Side-chain swaps in a minibinder against an AMP-binding enzyme C-terminal domain

The binder covers a surface rich in arginine, lysine and histidine on the AMP-binding enzyme C-terminal domain-containing protein from Euteleosteomorpha. The site combines strand and loop residues near the start of the target chain with short helices and their connecting loops farther along. The binder, 74 residues long, meets it with its second and third helices. All structures are computed, and every statement about binding rests on an assessment of those modelled interfaces, not on measurement.

Target sequence: MIIRRGENIYPAEIEQFLHTHPKVQEAQVIGVRDERMGEQVCACIRLKEGQDCSREEIRDFCKGQISHFKIPHYVCVCDSYPLTASGRSRRSN

Starting binder: SPEAERLLRELERAVREAERNPDLIDRADRKLDRFERAVDRNIARLGGRIKYYHDAMDRAEDILDELDAEAAAQ

A model of the two together, with the target as the first chain:
Amino acid sequence: MIIRRGENIYPAEIEQFLHTHPKVQEAQVIGVRDERMGEQVCACIRLKEGQDCSREEIRDFCKGQISHFKIPHYVCVCDSYPLTASGRSRRSN
Amino acid sequence: SPEAERLLRELERAVREAERNPDLIDRADRKLDRFERAVDRNIARLGGRIKYYHDAMDRAEDILDELDAEAAAQ
């Protein structure tokens, strides 16, 4: 549970919505400390293989469809398995 | 929505004032909170203008976040 401006926000609700995005493989939503809000909503997004998607595309997908206070303020888009990049979290072996 | 437009104008004015006087950041944030709640309560009624209002909230949030960071760095 995330508390932003005193409002309860449930990560699973937002994660379920983000999984409807055609490029999203996995979404994890967490609260991060924020001096003004108490907590802010942060989404950690892993893309489907071969997809490219910016933070702004993820946020634009949310706008108009869910309440603004639930839209992740911070979005970290983890590129899924870059062809040559180190730091790939999984070698699907 | 005339009410949403009025609250937006109030927010934008308060943000401009906060840019000139850090003591007014909290007041601008209260205006942002009020605008956000008003828009989100009427999300079904506002139709195609919701994204426009959400974009305005994002712009205000970004400015206030920057102002907070500058004030904390003093």

Each mutant carries one swap in the binder and is compared with the baseline, the best design up to that point.

1. L32D replaces a helix 2 leucine that only grazes target R5. Predicted binding is much weaker, and no reliable bound arrangement emerges. So marginal a contact does not explain the loss. The leucine may instead support the binder's own helical packing, which a charged side chain would disturb.

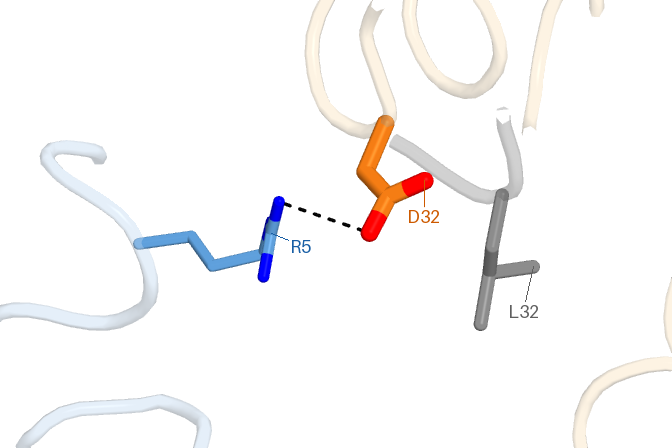
The L32D swap beside target R5, with the old side chain in gray, the new one in orange and target residues in blue. The close-ups each come from a single predicted structure, whose polar contacts are dashed; the discussion ignores those that don't recur across predictions.

2. L32N puts a neutral amide in place of the same leucine at the edge of target R5. The swap is predicted to destabilize the complex. N32 still just brushes R5, while binder D26 loses its salt bridge to target R36. Both polar replacements fit a structural role for the leucine, with the uncharged one likely the less disruptive.

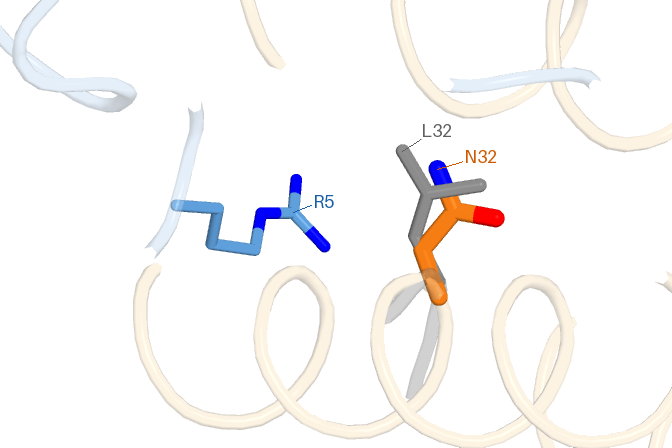
L32N, shown with target R5.

3. E36Y changes a helix 2 glutamate that forms a salt bridge with target R4, hydrogen bonds to H68 and lies against H68 and F69. The mutant's predicted binding is far weaker. Tyrosine hydrogen bonds to R4 and still rests on H68, but the salt bridge, the hydrogen bond to H68 and the F69 contact are gone. A neutral ring is probably a poor substitute for a carboxylate that links both parts of the site.

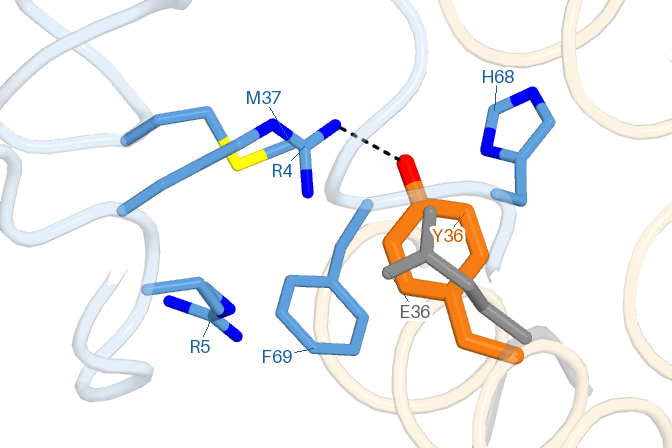
E36Y among target R4, R5, M37, H68 and F69.

4. D29V removes a helix 2 aspartate that pairs with target R5 and R36 and also packs against R36. Predicted binding is weaker. Valine retains only the packing. Binder D33 picks up a salt bridge to R5, but this apparently cannot replace an acid positioned between the arginines.

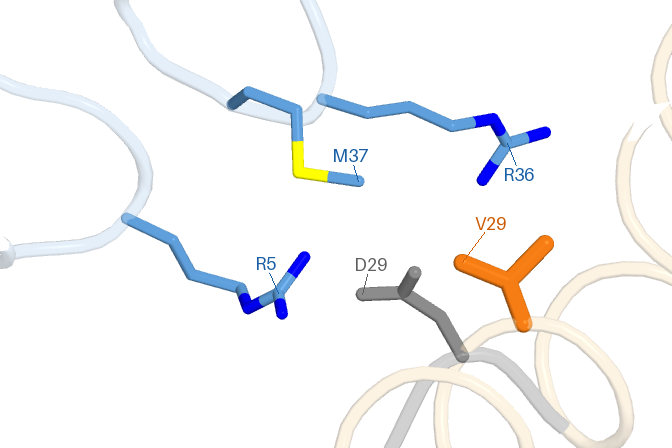
D29V with target R5, R36 and M37.

5. R37L alters a helix 2 arginine that lies along target E7 and forms a salt bridge with it. The result is a predicted destabilization of the complex. Leucine scarcely reaches E7, suggesting that this acidic spot on a largely basic surface calls for a long, positively charged partner.

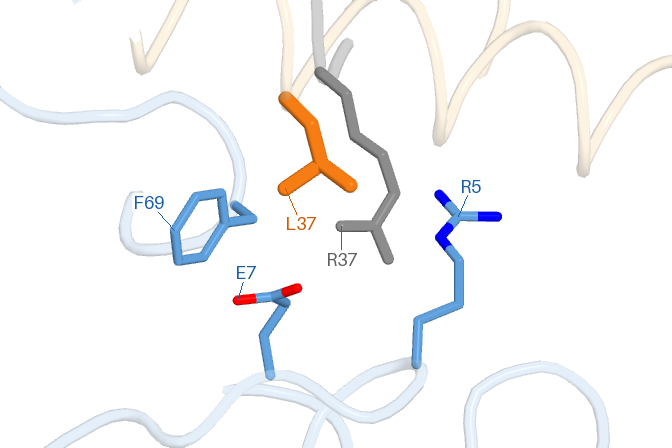
R37L near target R5, E7 and F69.

6. I43M exchanges a helix 2 isoleucine that rests on I66 in a target loop. Predicted binding is stronger, and the mutant becomes the baseline. Methionine keeps the I66 contact and extends to S67. Its longer, flexible side chain probably follows the loop more closely while keeping the contact nonpolar.

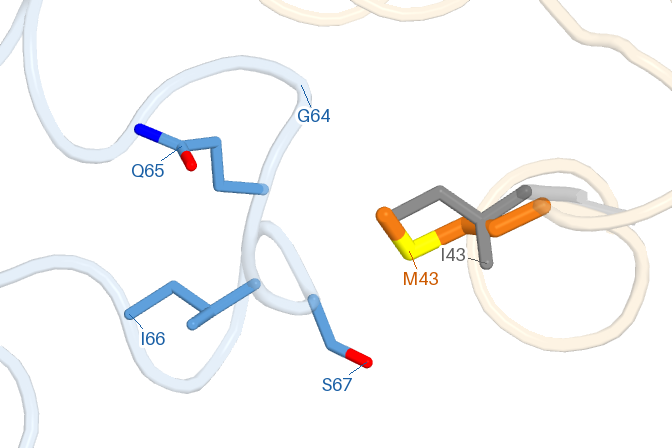
I43M against target G64, Q65, I66 and S67.

7. D68G deletes the side chain of a helix 3 aspartate that forms a salt bridge with target R36. This is predicted to destabilize the complex. Glycine makes no lasting contact with the target, and binder D26 also loses R36, although binder D65 now pairs with it. The missing charge is a likely cause, and glycine may also loosen the helix.

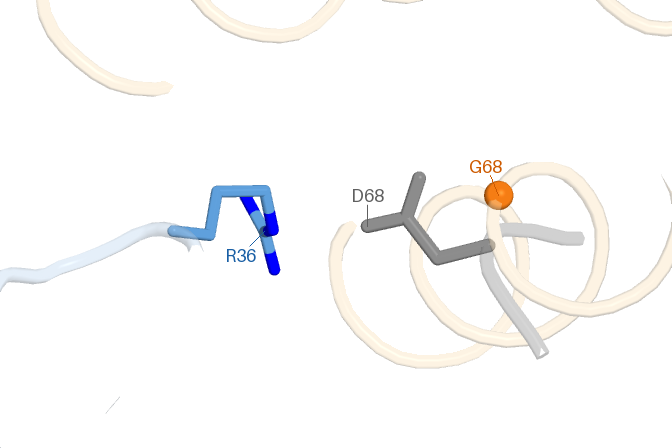
D68G opposite target R36.

8. I50V shortens a helix 3 isoleucine that sits against target G64. The swap is predicted to stabilize the complex and is carried forward with M43. Valine touches the same glycine, so the contacts offer no clear explanation. A smaller nonpolar group may simply fit more easily against the loop backbone.

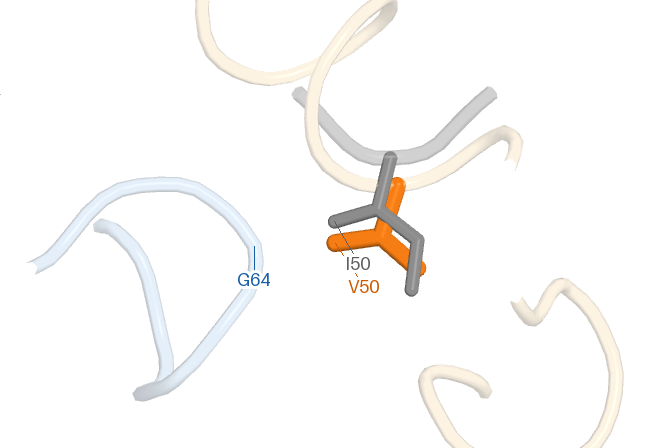
I50V next to target G64.

9. M43E introduces a charge in place of the methionine covering target I66 and S67. Predicted binding is now much weaker. Glutamate makes only glancing contact with either residue, and nearby binder D40 loses its packing on target S67 and H68 and its hydrogen bond to the H68 backbone. A carboxylate likely suits the nonpolar I66 poorly, and the disturbance appears to spread to its neighbour on the helix.

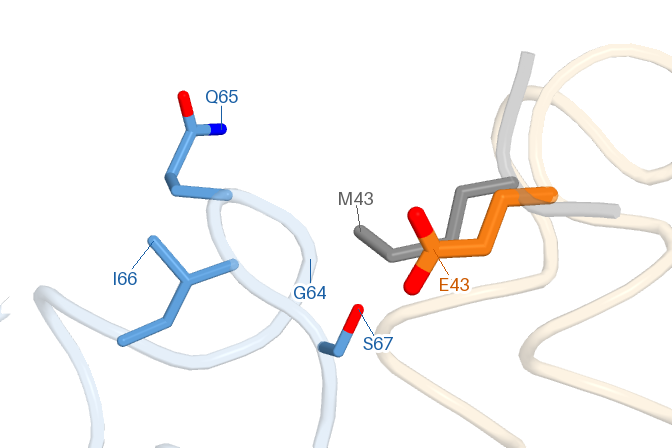
M43E beside the target loop from G64 to S67.

10. M57E replaces a helix 3 methionine that leans on target H68. The mutant has weaker predicted binding. Glutamate still packs on H68 but finds no salt bridge, and the contact between binder D26 and target R36 is among those lost. Even on a basic surface, placing an unpaired charge against a ring probably costs more than it returns.

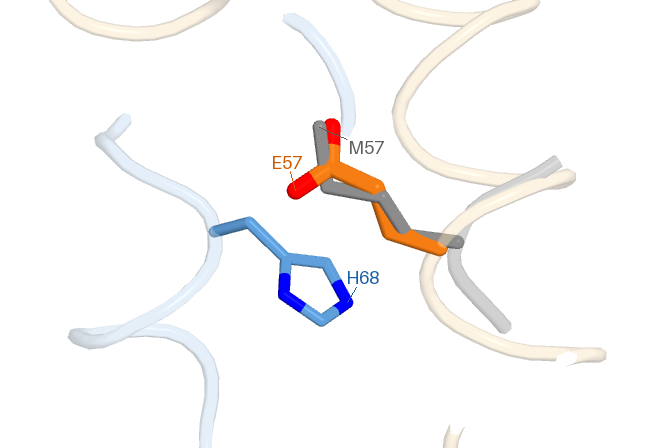
M57E at target H68.

11. D40L changes a helix 2 aspartate that nestles against target S67, H68 and F69 and hydrogen bonds to the backbone of the latter two. The swap is predicted to destabilize the complex severely. Leucine keeps only the F69 contact. The aspartate probably caps the exposed backbone NH groups at the start of this short target helix, which a hydrocarbon side chain cannot do.

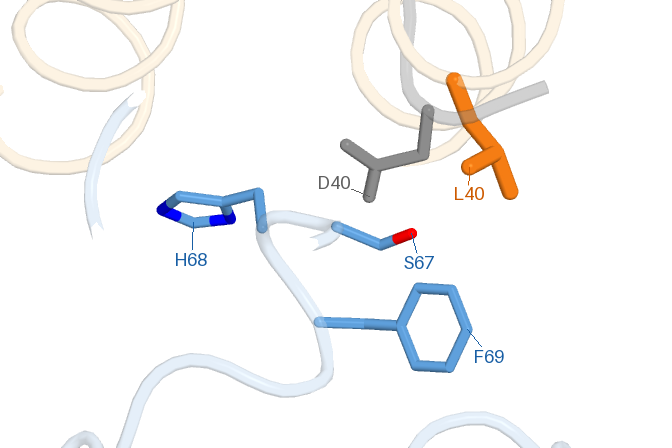
D40L with target S67, H68 and F69.

12. H54I substitutes for a helix 3 histidine that packs on target K63 and H68 and hydrogen bonds to the G64 backbone. Predicted binding is weaker than for the baseline. Isoleucine preserves the packing but cannot make the hydrogen bond, which suggests that this position needs a polar group as well as bulk.

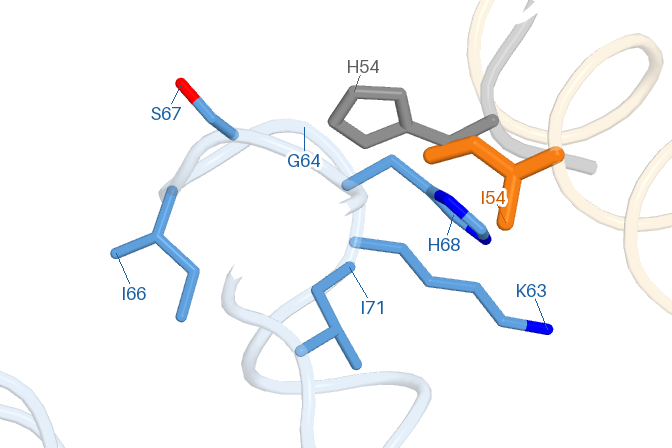
H54I surrounded by target K63, G64, I66, S67, H68 and I71.

13. M43Q places a neutral amide of similar length where methionine lies on target I66 and S67. A large destabilization of the complex is predicted. Glutamine hydrogen bonds to the I66 backbone but gives up the packing, and binder D40 again loses its bond to the target H68 backbone. Taken with isoleucine and glutamate, this implies that nonpolar character matters most at position 43, and that added length helps only when that character is kept.

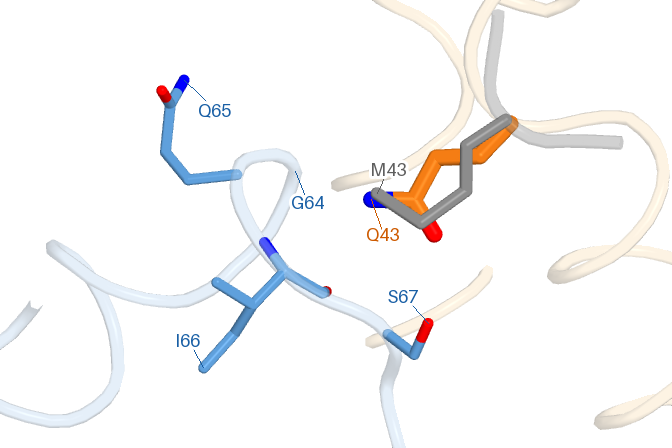
M43Q alongside target G64, Q65, I66 and S67.

14. D68N neutralizes the helix 3 aspartate paired with target R36 while keeping its shape. Predicted binding is again weaker. Asparagine rests against R36 without a salt bridge. Because both glycine and this close mimic fall short, the negative charge itself is probably what position 68 contributes.

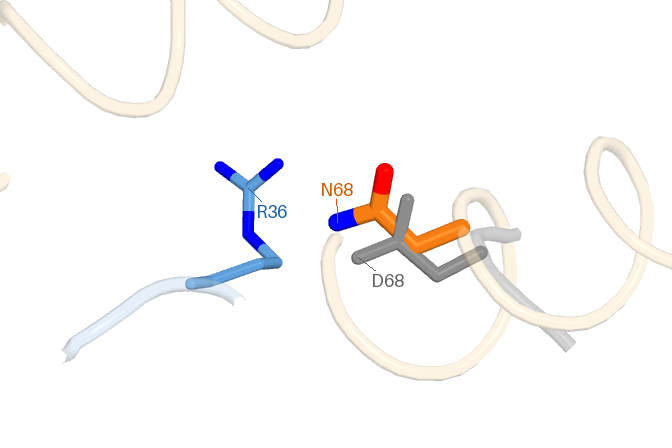
D68N facing target R36.

15. D29E lengthens the helix 2 acid that bridges target R5 and R36. The longer side chain is predicted to destabilize the complex. Glutamate holds R36 but releases R5, which pairs with binder D33 instead, and binder R37 loses its contacts with target R5 and E7. Valine also gave up the R5 bridge, so aspartate's short reach appears to matter along with its charge.

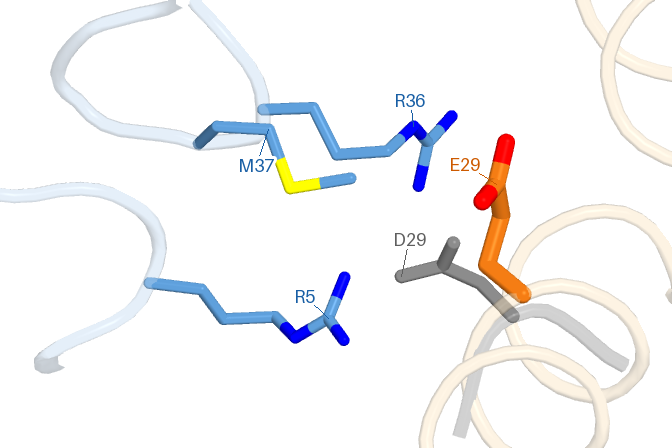
D29E near target R5, R36 and M37.

16. D33Y sets an aromatic ring in place of a helix 2 aspartate that lies against target R5. Predicted binding is weaker with this swap. Tyrosine stays on R5 and adds a hydrogen bond to target E7, but binder R37 loses its packing on E7 and its bond to the R5 backbone. The ring may crowd that arginine, and it also removes negative charge from the vicinity of R5.

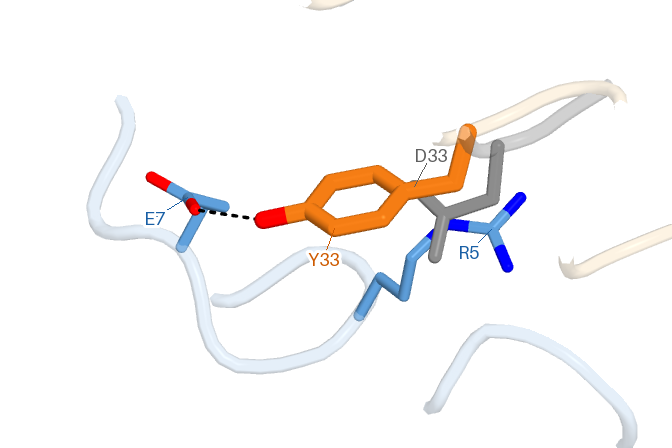
D33Y with target R5 and E7.

17. D58S trims a helix 3 aspartate that forms salt bridges with target R59 and K63, packs on K63 and hydrogen bonds to H68. The swap is predicted to stabilize the complex, and it joins the baseline. Serine hydrogen bonds to R59 and H68. Binder E61 gains a salt bridge to R59, binder K51 a hydrogen bond to the target D60 backbone, and binder D65 one to target H73. A small neutral group may relieve crowding among the binder's acids and let helix 3 settle while E61 takes over the pairing with R59.

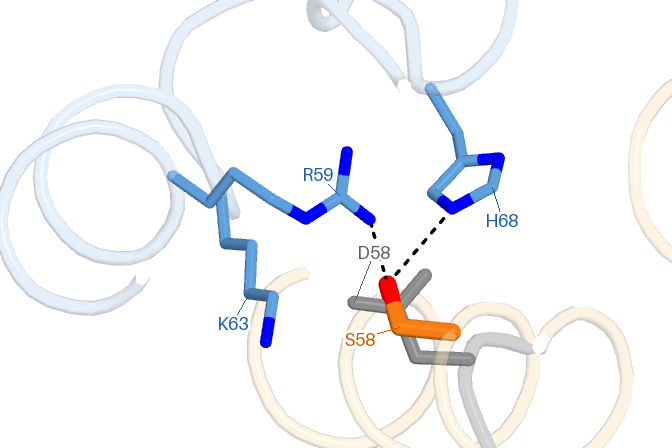
D58S among target R59, K63 and H68.

The best design overall combines I43M, I50V and D58S. Its predicted binding is much stronger than that of the starting binder, and its interface is modelled with confidence.

Final binder: SPEAERLLRELERAVREAERNPDLIDRADRKLDRFERAVDRNMARLGGRVKYYHDAMSRAEDILDELDAEAAAQ

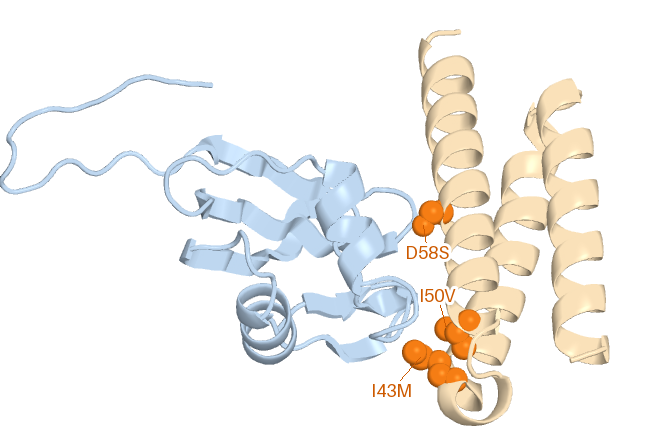
The whole final complex, with the target in pale blue, the binder in pale orange and the side chains that differ from the start as orange spheres.

Against this target, the predictions favor precisely placed charges around the arginines. The binder needs a short acid at 29 for target R5 and R36, a glutamate at 36 for target R4 and H68, and an acid at 68 for target R36. A long basic side chain at binder position 37 suits target E7. Binder D40 appears to be a central anchor through its hydrogen bonds to the backbone of target H68 and F69, and binder H54 adds a similar link to target G64.

Between these polar anchors, the predictions favor nonpolar side chains of fitting size: methionine at 43 over target I66 and S67, valine at 50 against target G64, and methionine at 57 on target H68. At binder position 58, a small hydroxyl is preferred to an acid, with binder E61 close enough to pair with target R59. The changes to avoid are polar residues at 32 or 43, tyrosine at 33 or 36, and hydrocarbon side chains in place of the polar anchors. Extra negative charge is not favored merely because the surface is basic, and it appears to help only where its reach and direction match a partner.